Tuning a minibinder against a KilAC domain protein

A proline sits at the start of a helix in the phage antirepressor KilAC domain-containing protein from Stappia indica, offering a rigid, nonpolar ring right beside a charged arginine. This protein is our target, and the binder is a three-helix miniprotein of 66 residues.

Target sequence: MNPREAAEQMPRLGKREAAMLRRLRKQGVAFKQPRGWRFRGDREGTPFKVADELVGRGLAFEEGGAPARLKLTPRGVLLSARLCGETKERPDA

Starting binder: QSFKNYGLSSEEMREFYRFLENEKPEEYEKLMRFAENGEEEAAWKLEEKLMRIFKKKRAAEAAAAQ

Backbone model:
Amino acid sequence: MNPREAAEQMPRLGKREAAMLRRLRKQGVAFKQPRGWRFRGDREGTPFKVADELVGRGLAFEEGGAPARLKLTPRGVLLSARLCGETKERPDA
Amino acid sequence: QSFKNYGLSSEEMREFYRFLENEKPEEYEKLMRFAENGEEEAAWKLEEKLMRIFKKKRAAEAAAAQ
């Protein structure tokens, strides 16, 4: 299944899941904490259930470490690029 | 969840990407670079090739466990 087909078959991401996907694209990694996944500069972590939706869709994965890290899969990178402003709003000829 | 990745569960997809990082690090980096550059067709073709290798490895492991 190619990335275009995968995107078309996925249900729409919730608002928090899409935001996390875009944040992972910009920062590259989130770090596991007791209450969720934390990005640099955030005061609070993102809940585990938001990340679990991304992992379940094959868009992110947990990498071991101290602390464990959450990173985008290649599919996650492709989809996040479309969400982070590489989507054409109105193409001119 | 209604979408399937090559017919694999979320845990199996996690195993697939870990397999790439551990045993195919150069191919994984190439795959990630294609994705970062928006080269969707190249990324897709490489991932499919690597998935076939992964499925063969899992099948061999299942046979050996008997």

That pair is P74 and R75 of the target. Each variant mutates the working design, meaning the best binder so far. All structures and binding changes here are computed predictions, not measurements.

Q: Binder F3 rests on target M10 and P11, and binder W44 on target P3 and R75. Is the F3E, W44F variant a stronger or weaker binder than the start?

A: Stronger, by prediction, and it becomes the working design. E3 has no lasting contact, while F44 meets target M1, R75 and L78. The binder shifts, bringing its first helix against target F61 and E62. The smaller ring may seat better, but neither mutation is tested alone.

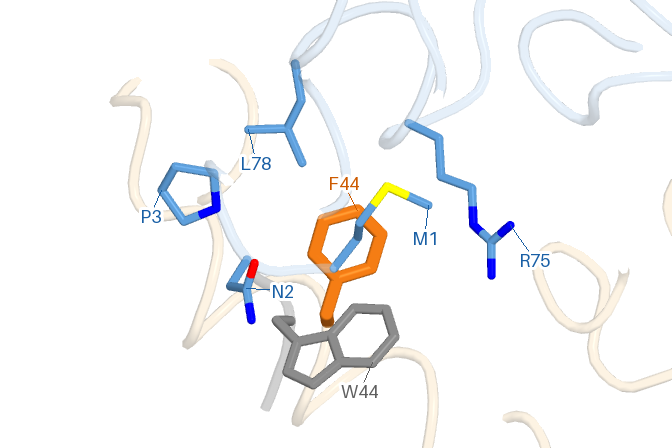
W44F near target P3, R75 and L78, with the old side chain gray, the new one orange and target residues blue. Each close-up shows one of several predicted models, with close polar atoms joined by dashes; the description keeps to bonds found in a majority of the models.

Q: Binder R18 lies against target F61, while binder E48 has no steady partner. Is the R18N, E48M variant a poorer binder?

A: No, it is predicted to be better, and both mutations stay. N18 hydrogen bonds to the backbone of target E62, and M48 makes no stable contact. The short amide may suit that backbone, though either change could be responsible.

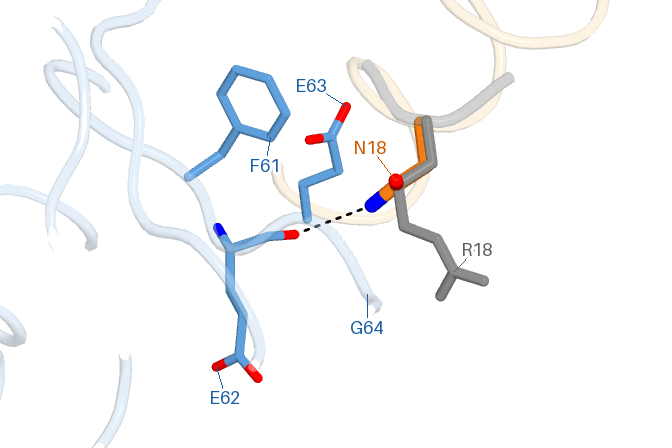
R18N beside target F61, E62, E63 and G64.

Q: Binder E3 sits in a loop with no hold on the target. Does restoring phenylalanine with E3F do anything to binding?

A: Yes, it strengthens predicted binding and is kept. F3 finds no consistent partner either, so the contacts don't explain the gain.

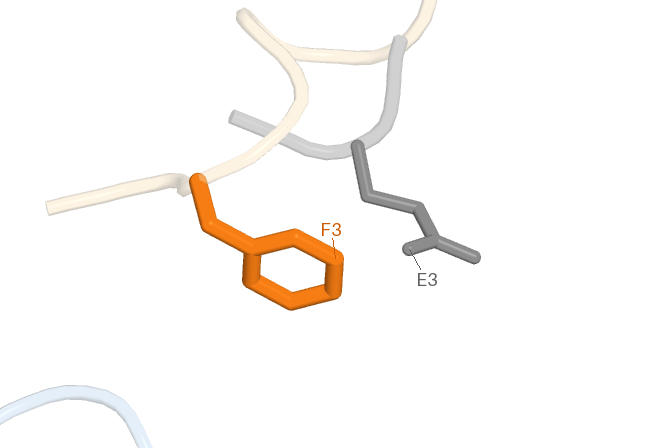
E3F, with the old binder laid onto the new pose and no target residue near enough to draw.

Q: A43, in the binder's third helix, makes no steady target contact. How does binding shift, if at all, with A43F?

A: Computed binding shifts upward, and F43 joins the working design. Its ring reaches target P74, R75 and L78, probably filling space that alanine leaves empty. The binder resettles, with its Y17 gaining a hydrogen bond to target R75 and its N18 losing the one to target E62.

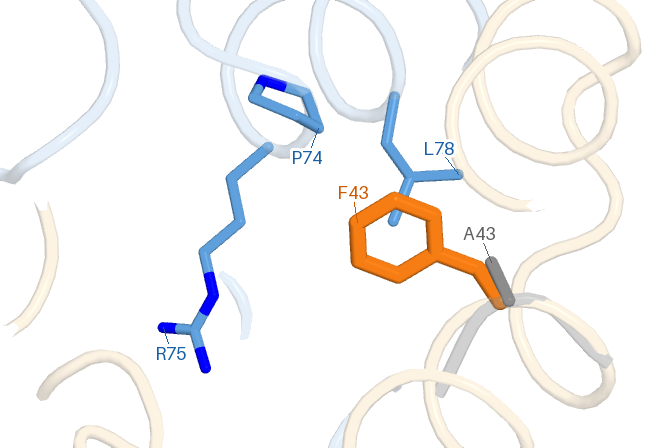
A43F among target P74, R75 and L78, with the old binder laid onto the new pose.

Q: Binder loop residue N5 hydrogen bonds to target R75. Which direction does binding move with N5P?

A: Nowhere much; the prediction stays about flat, and the working design keeps N5. Proline leans against target R75, and binder S10 gains a hydrogen bond to the backbone of target V55. These may offset the bonds to R75 lost by binder N5 and Y17.

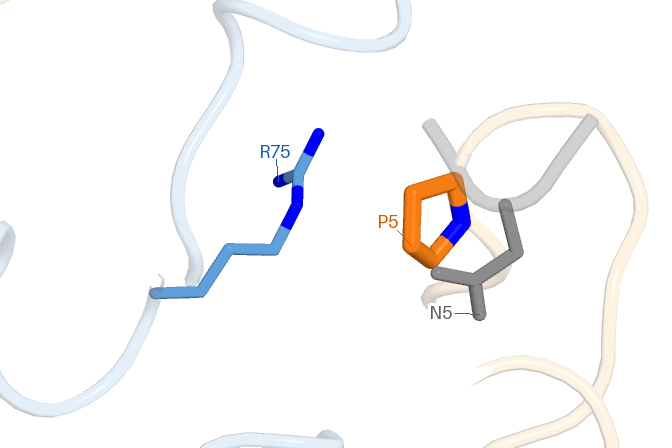
N5P next to target R75.

Q: In the binder's second helix, Y28 touches target P74, and M32 covers target P74 and V77. Is the Y28F, M32Y variant stronger or weaker?

A: Weaker in the model, so it is dropped. F28 adds target F61, and Y32 adds target T73 and a hydrogen bond to the L72 backbone. But the pose moves, putting binder E21 near target E63, and repulsion between these acids may contribute to the loss.

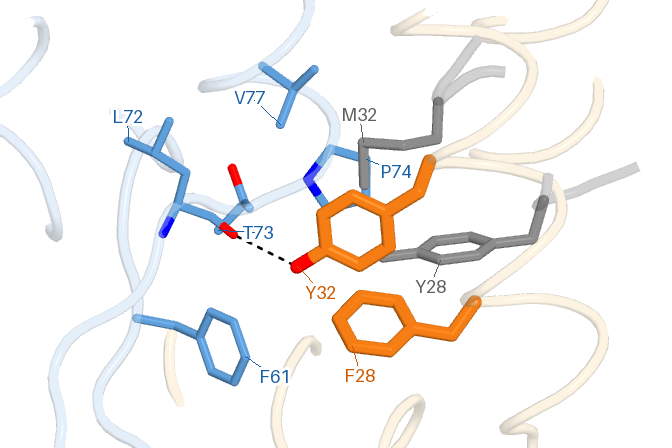
Y28F and M32Y with target F61, L72, T73, P74 and V77.

Q: E21, in the binder's first helix, has no regular target partner. Is the E21H variant a poorer binder?

A: Yes, it is predicted to be far poorer, and E21 stays. Histidine makes no steady contact either, while binder R14, E40 and F44 lose touch with target F61, M10 and P3, respectively. Nothing at position 21 itself explains so large a drop.

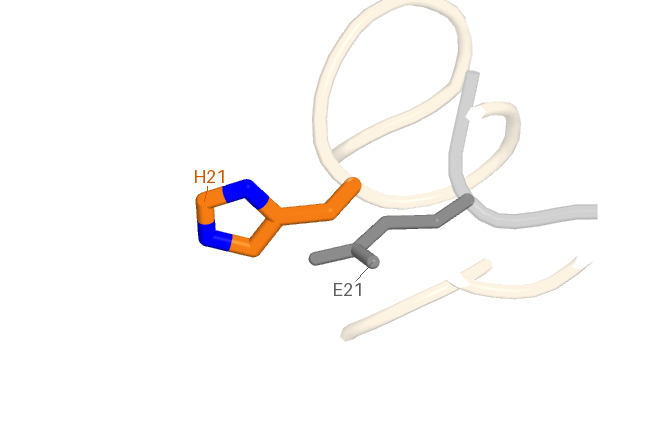
E21H, with no target residue close enough to draw.

Q: Binder E41 forms a salt bridge with target R4, and binder F43 sits against target P74, R75 and L78. Does pairing E41H with F43W do anything to binding?

A: Yes, it greatly weakens modelled binding, and neither is kept. H41 loses the salt bridge, and W43 loses target P74 as the binder moves. The missing charge, an oversized ring or both could be the cause.

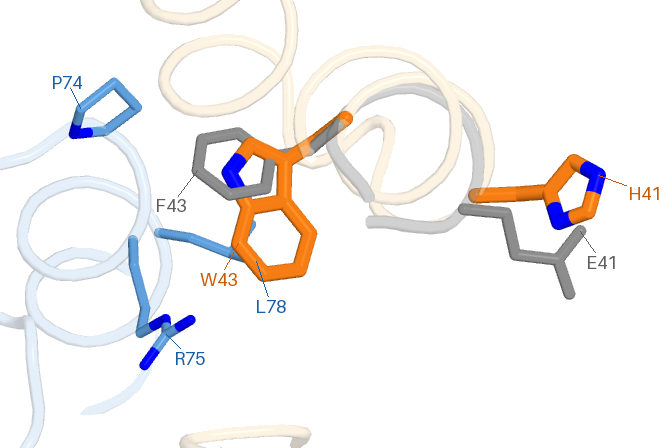
E41H and F43W with target P74, R75 and L78, the old binder laid onto the new pose.

Q: Binder K45 now touches target P3, and binder M48 touches target N2 and P3. How does binding shift with K45D and M48F?

A: It is predicted to shift downward, so both are discarded. Neither new residue holds the target, and binder E41 loses its salt bridge to target R4. Long, flexible side chains may follow the target's N-terminus better than a short acid or a stiff ring.

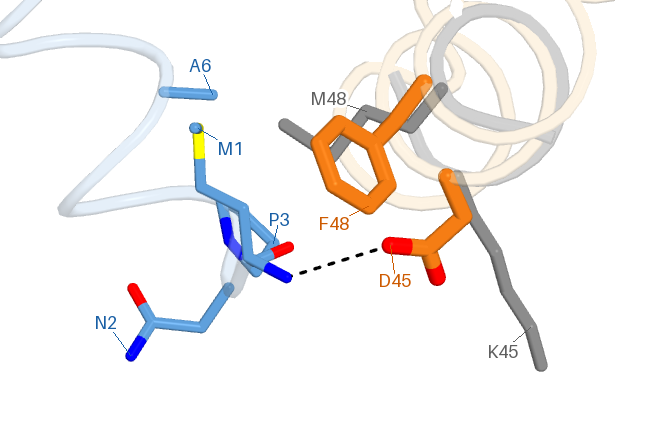
K45D and M48F near target M1, N2, P3 and A6.

Q: Binder F43 contacts target P74, R75 and L78, and binder E47 makes a salt bridge to that same R75. Which direction does binding move with F43L and E47R?

A: Steeply downward in the prediction, and the working design stands. The variant cannot be placed reliably, so its contacts are unknown. Facing target R75 with another positive charge is plausibly costly, and losing the aromatic ring may add to that.

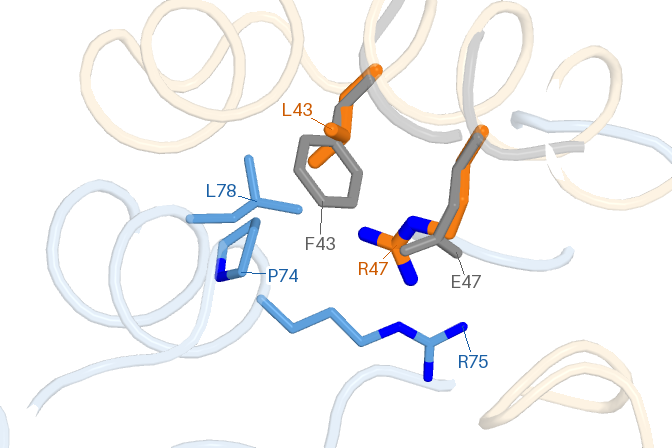
F43L and E47R by target P74, R75 and L78, with the variant laid onto the earlier pose.

Q: Binder Y17 lies on target T73 and P74 and hydrogen bonds to R75. Binder F44 now nestles among target P3, A6, A7, M10 and L78. Is the Y17R, F44L variant stronger or weaker?

A: Much weaker, as computed, and it is set aside. In an altered pose, R17 touches target F61 instead, and L44 has no lasting contact. Both rings probably supply useful nonpolar surface, though their shares can't be separated.

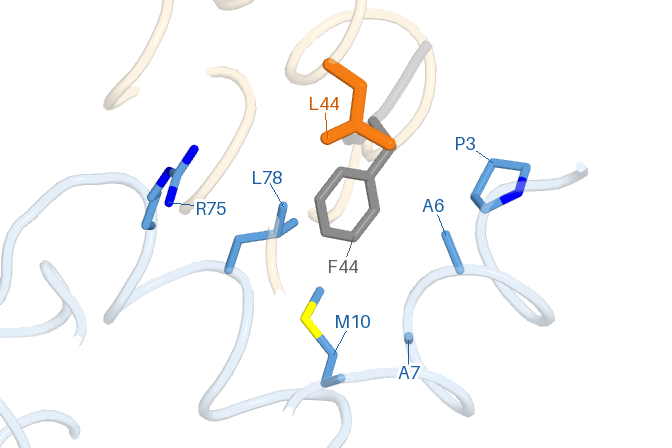
F44L among target P3, A6, A7, M10, R75 and L78.

Q: Binder N5 hydrogen bonds to target R75, while binder S10 only grazes target V55 and G56. Is the N5P, S10I variant a poorer binder?

A: No, it is predicted to be better, and both mutations carry forward. P5 rests on target R75, and I10 on target G56. Since N5P alone is about neutral, isoleucine is the likely source of the gain, perhaps by covering the backbone that glycine leaves exposed.

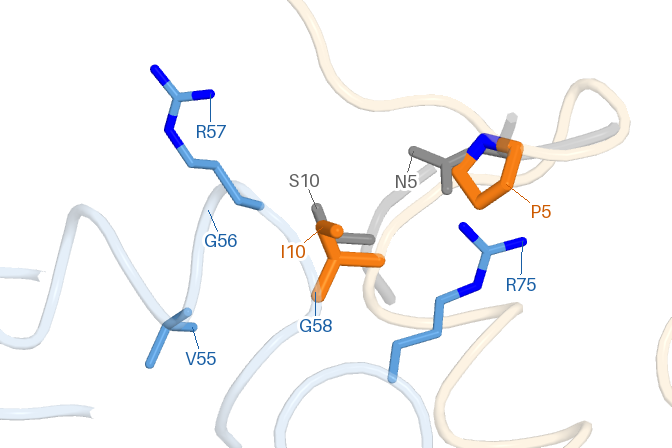
N5P and S10I with target V55, G56, R57, G58 and R75.

Q: Binder F43 spans target P74, R75 and L78, and binder K45 reaches target P3. Do F43V and K45V do anything to binding?

A: Yes, they sharply weaken predicted binding and are dropped. The pose changes, V43 retains only target L78, and V45 has no steady partner. Valine seems too short for these gaps, and its branched shape is also less favorable in a helix.

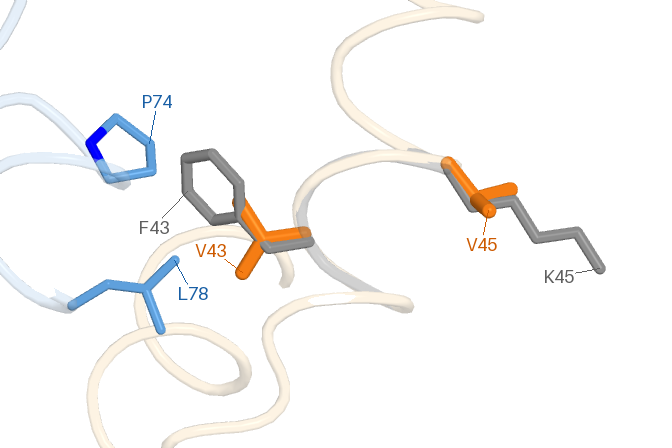
F43V and K45V with target P74 and L78, the old binder laid onto the new pose.

Q: Binder R14 lies against target F61, and binder Y28 against target P74. How does binding shift with R14H and Y28V?

A: Modelled binding shifts far downward, so neither stays. H14 still touches target F61, but V28 falls short of the target. That points toward lost packing around the proline, although histidine may carry its own cost.

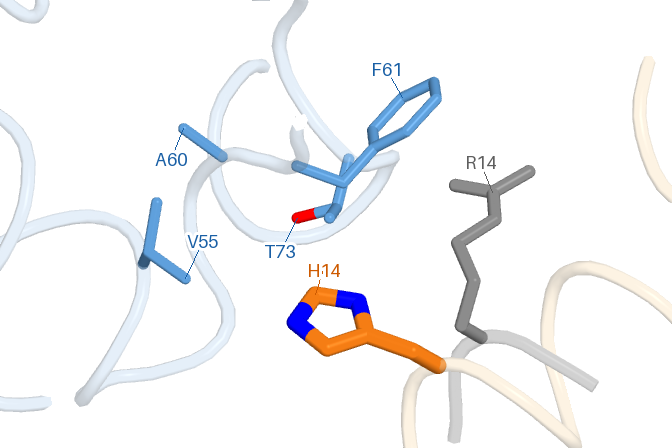
R14H near target V55, A60, F61 and T73.

Q: A35, in the binder's second helix, sits against target V77 and L78. Which direction does binding move with A35Y?

A: Far downward, by prediction, and alanine stays. No dependable bound arrangement emerges. The helices probably approach too closely here to admit a tyrosine ring.

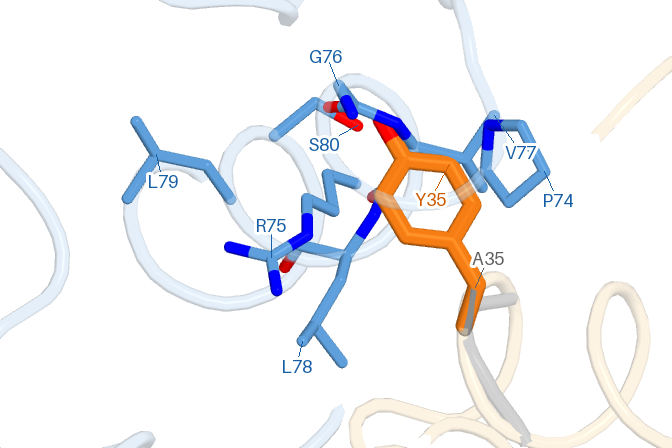
A35Y near target P74, V77 and L78, with the variant laid onto the earlier pose.

Q: Binder loop residue G38 just brushes target L78 and A81. Is the G38L variant stronger or weaker?

A: It is expected to be weaker and is not kept. Leucine reaches target A81 and R82, but binder E36 and K45 let go of target V77 and P3, respectively. Glycine may allow a turn between the helices that leucine strains.

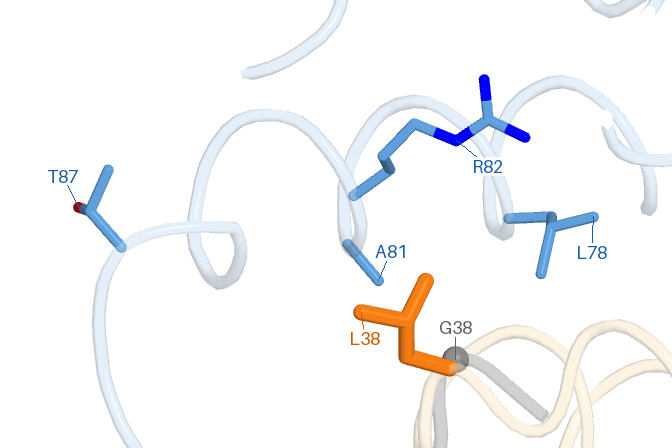
G38L beside target L78, A81, R82 and T87.

Q: Binder F3 now rests on target R57 and G58, and binder Y17 engages target T73, P74 and R75. Is the F3L, Y17A variant a poorer binder?

A: Yes, far poorer in the model, and it is discarded. L3 only skims target Q9, P11 and R57, while A17 loses both the packing and the hydrogen bond of tyrosine. Both variants that remove Y17 fare badly, suggesting it matters, but each carries a second mutation.

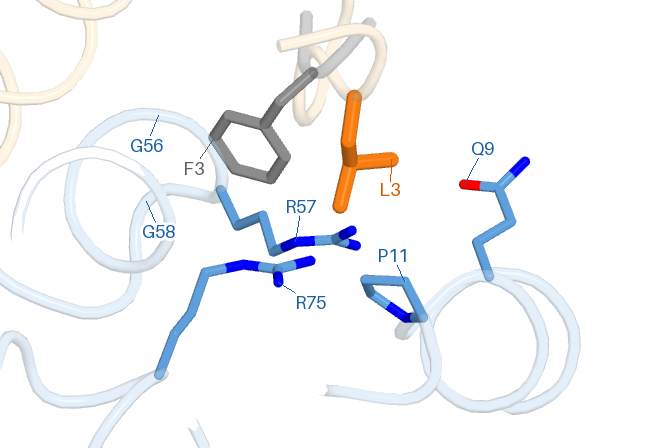
F3L near target Q9, P11, R57 and G58.

Q: The methyl group of binder A35 meets target V77 and L78. Does A35Q do anything to binding?

A: Yes, it severely weakens computed binding, and alanine is retained. This variant has no reliable placement either. With flexible, polar glutamine failing like aromatic tyrosine, lack of room is the simplest inference.

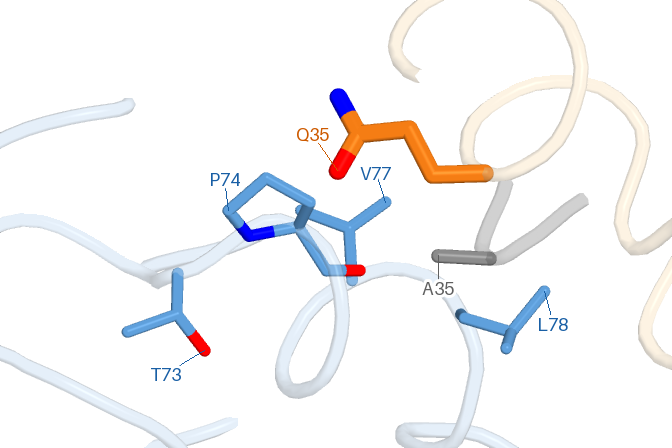
A35Q with target T73, P74, V77 and L78.

The best design overall carries N5P, S10I, R18N, A43F, W44F and E48M, with the original F3 restored. It is predicted to bind far better than the start, through a confidently modelled interface.

Final binder: QSFKPYGLSIEEMREFYNFLENEKPEEYEKLMRFAENGEEEAFFKLEMKLMRIFKKKRAAEAAAAQ

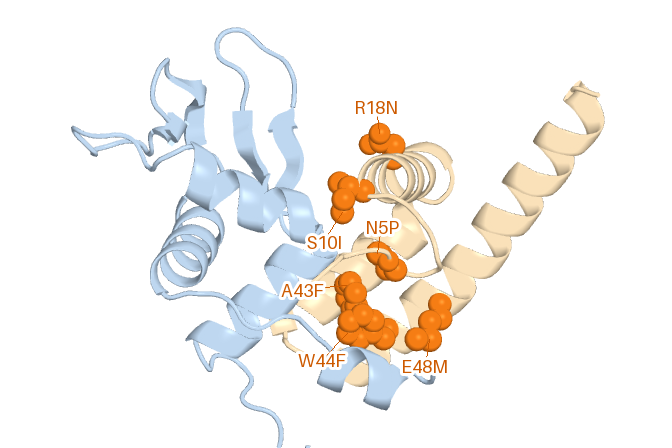
The final complex, with the target pale blue, the binder pale orange and side chains that differ from the start as orange spheres.

So what does this target want? The predictions favor nonpolar cover around its P74, V77 and L78, supplied by binder Y17, Y28, L31, M32, A35 and F43. The clearest evidence is for phenylalanine at binder position 43 and a small side chain at 35. Nearby, binder F44 links target L78 to the N-terminal helix, where binder K45 and M48 also lie. At the edge, the predictions favor binder F3 and, alongside P5, isoleucine at 10 over target G56.

They also favor acids facing the target's arginines: binder E47 with R75, E41 with R4 and E40 with R82, although none of these pairs is tested alone. Binder E21 and G38 are worth keeping despite having little direct contact. The changes to avoid, by these predictions, are bulk at binder position 35 and, on the evidence of paired mutations, a positive charge at 47 or the loss of the aromatic rings at 17, 28, 43 and 44.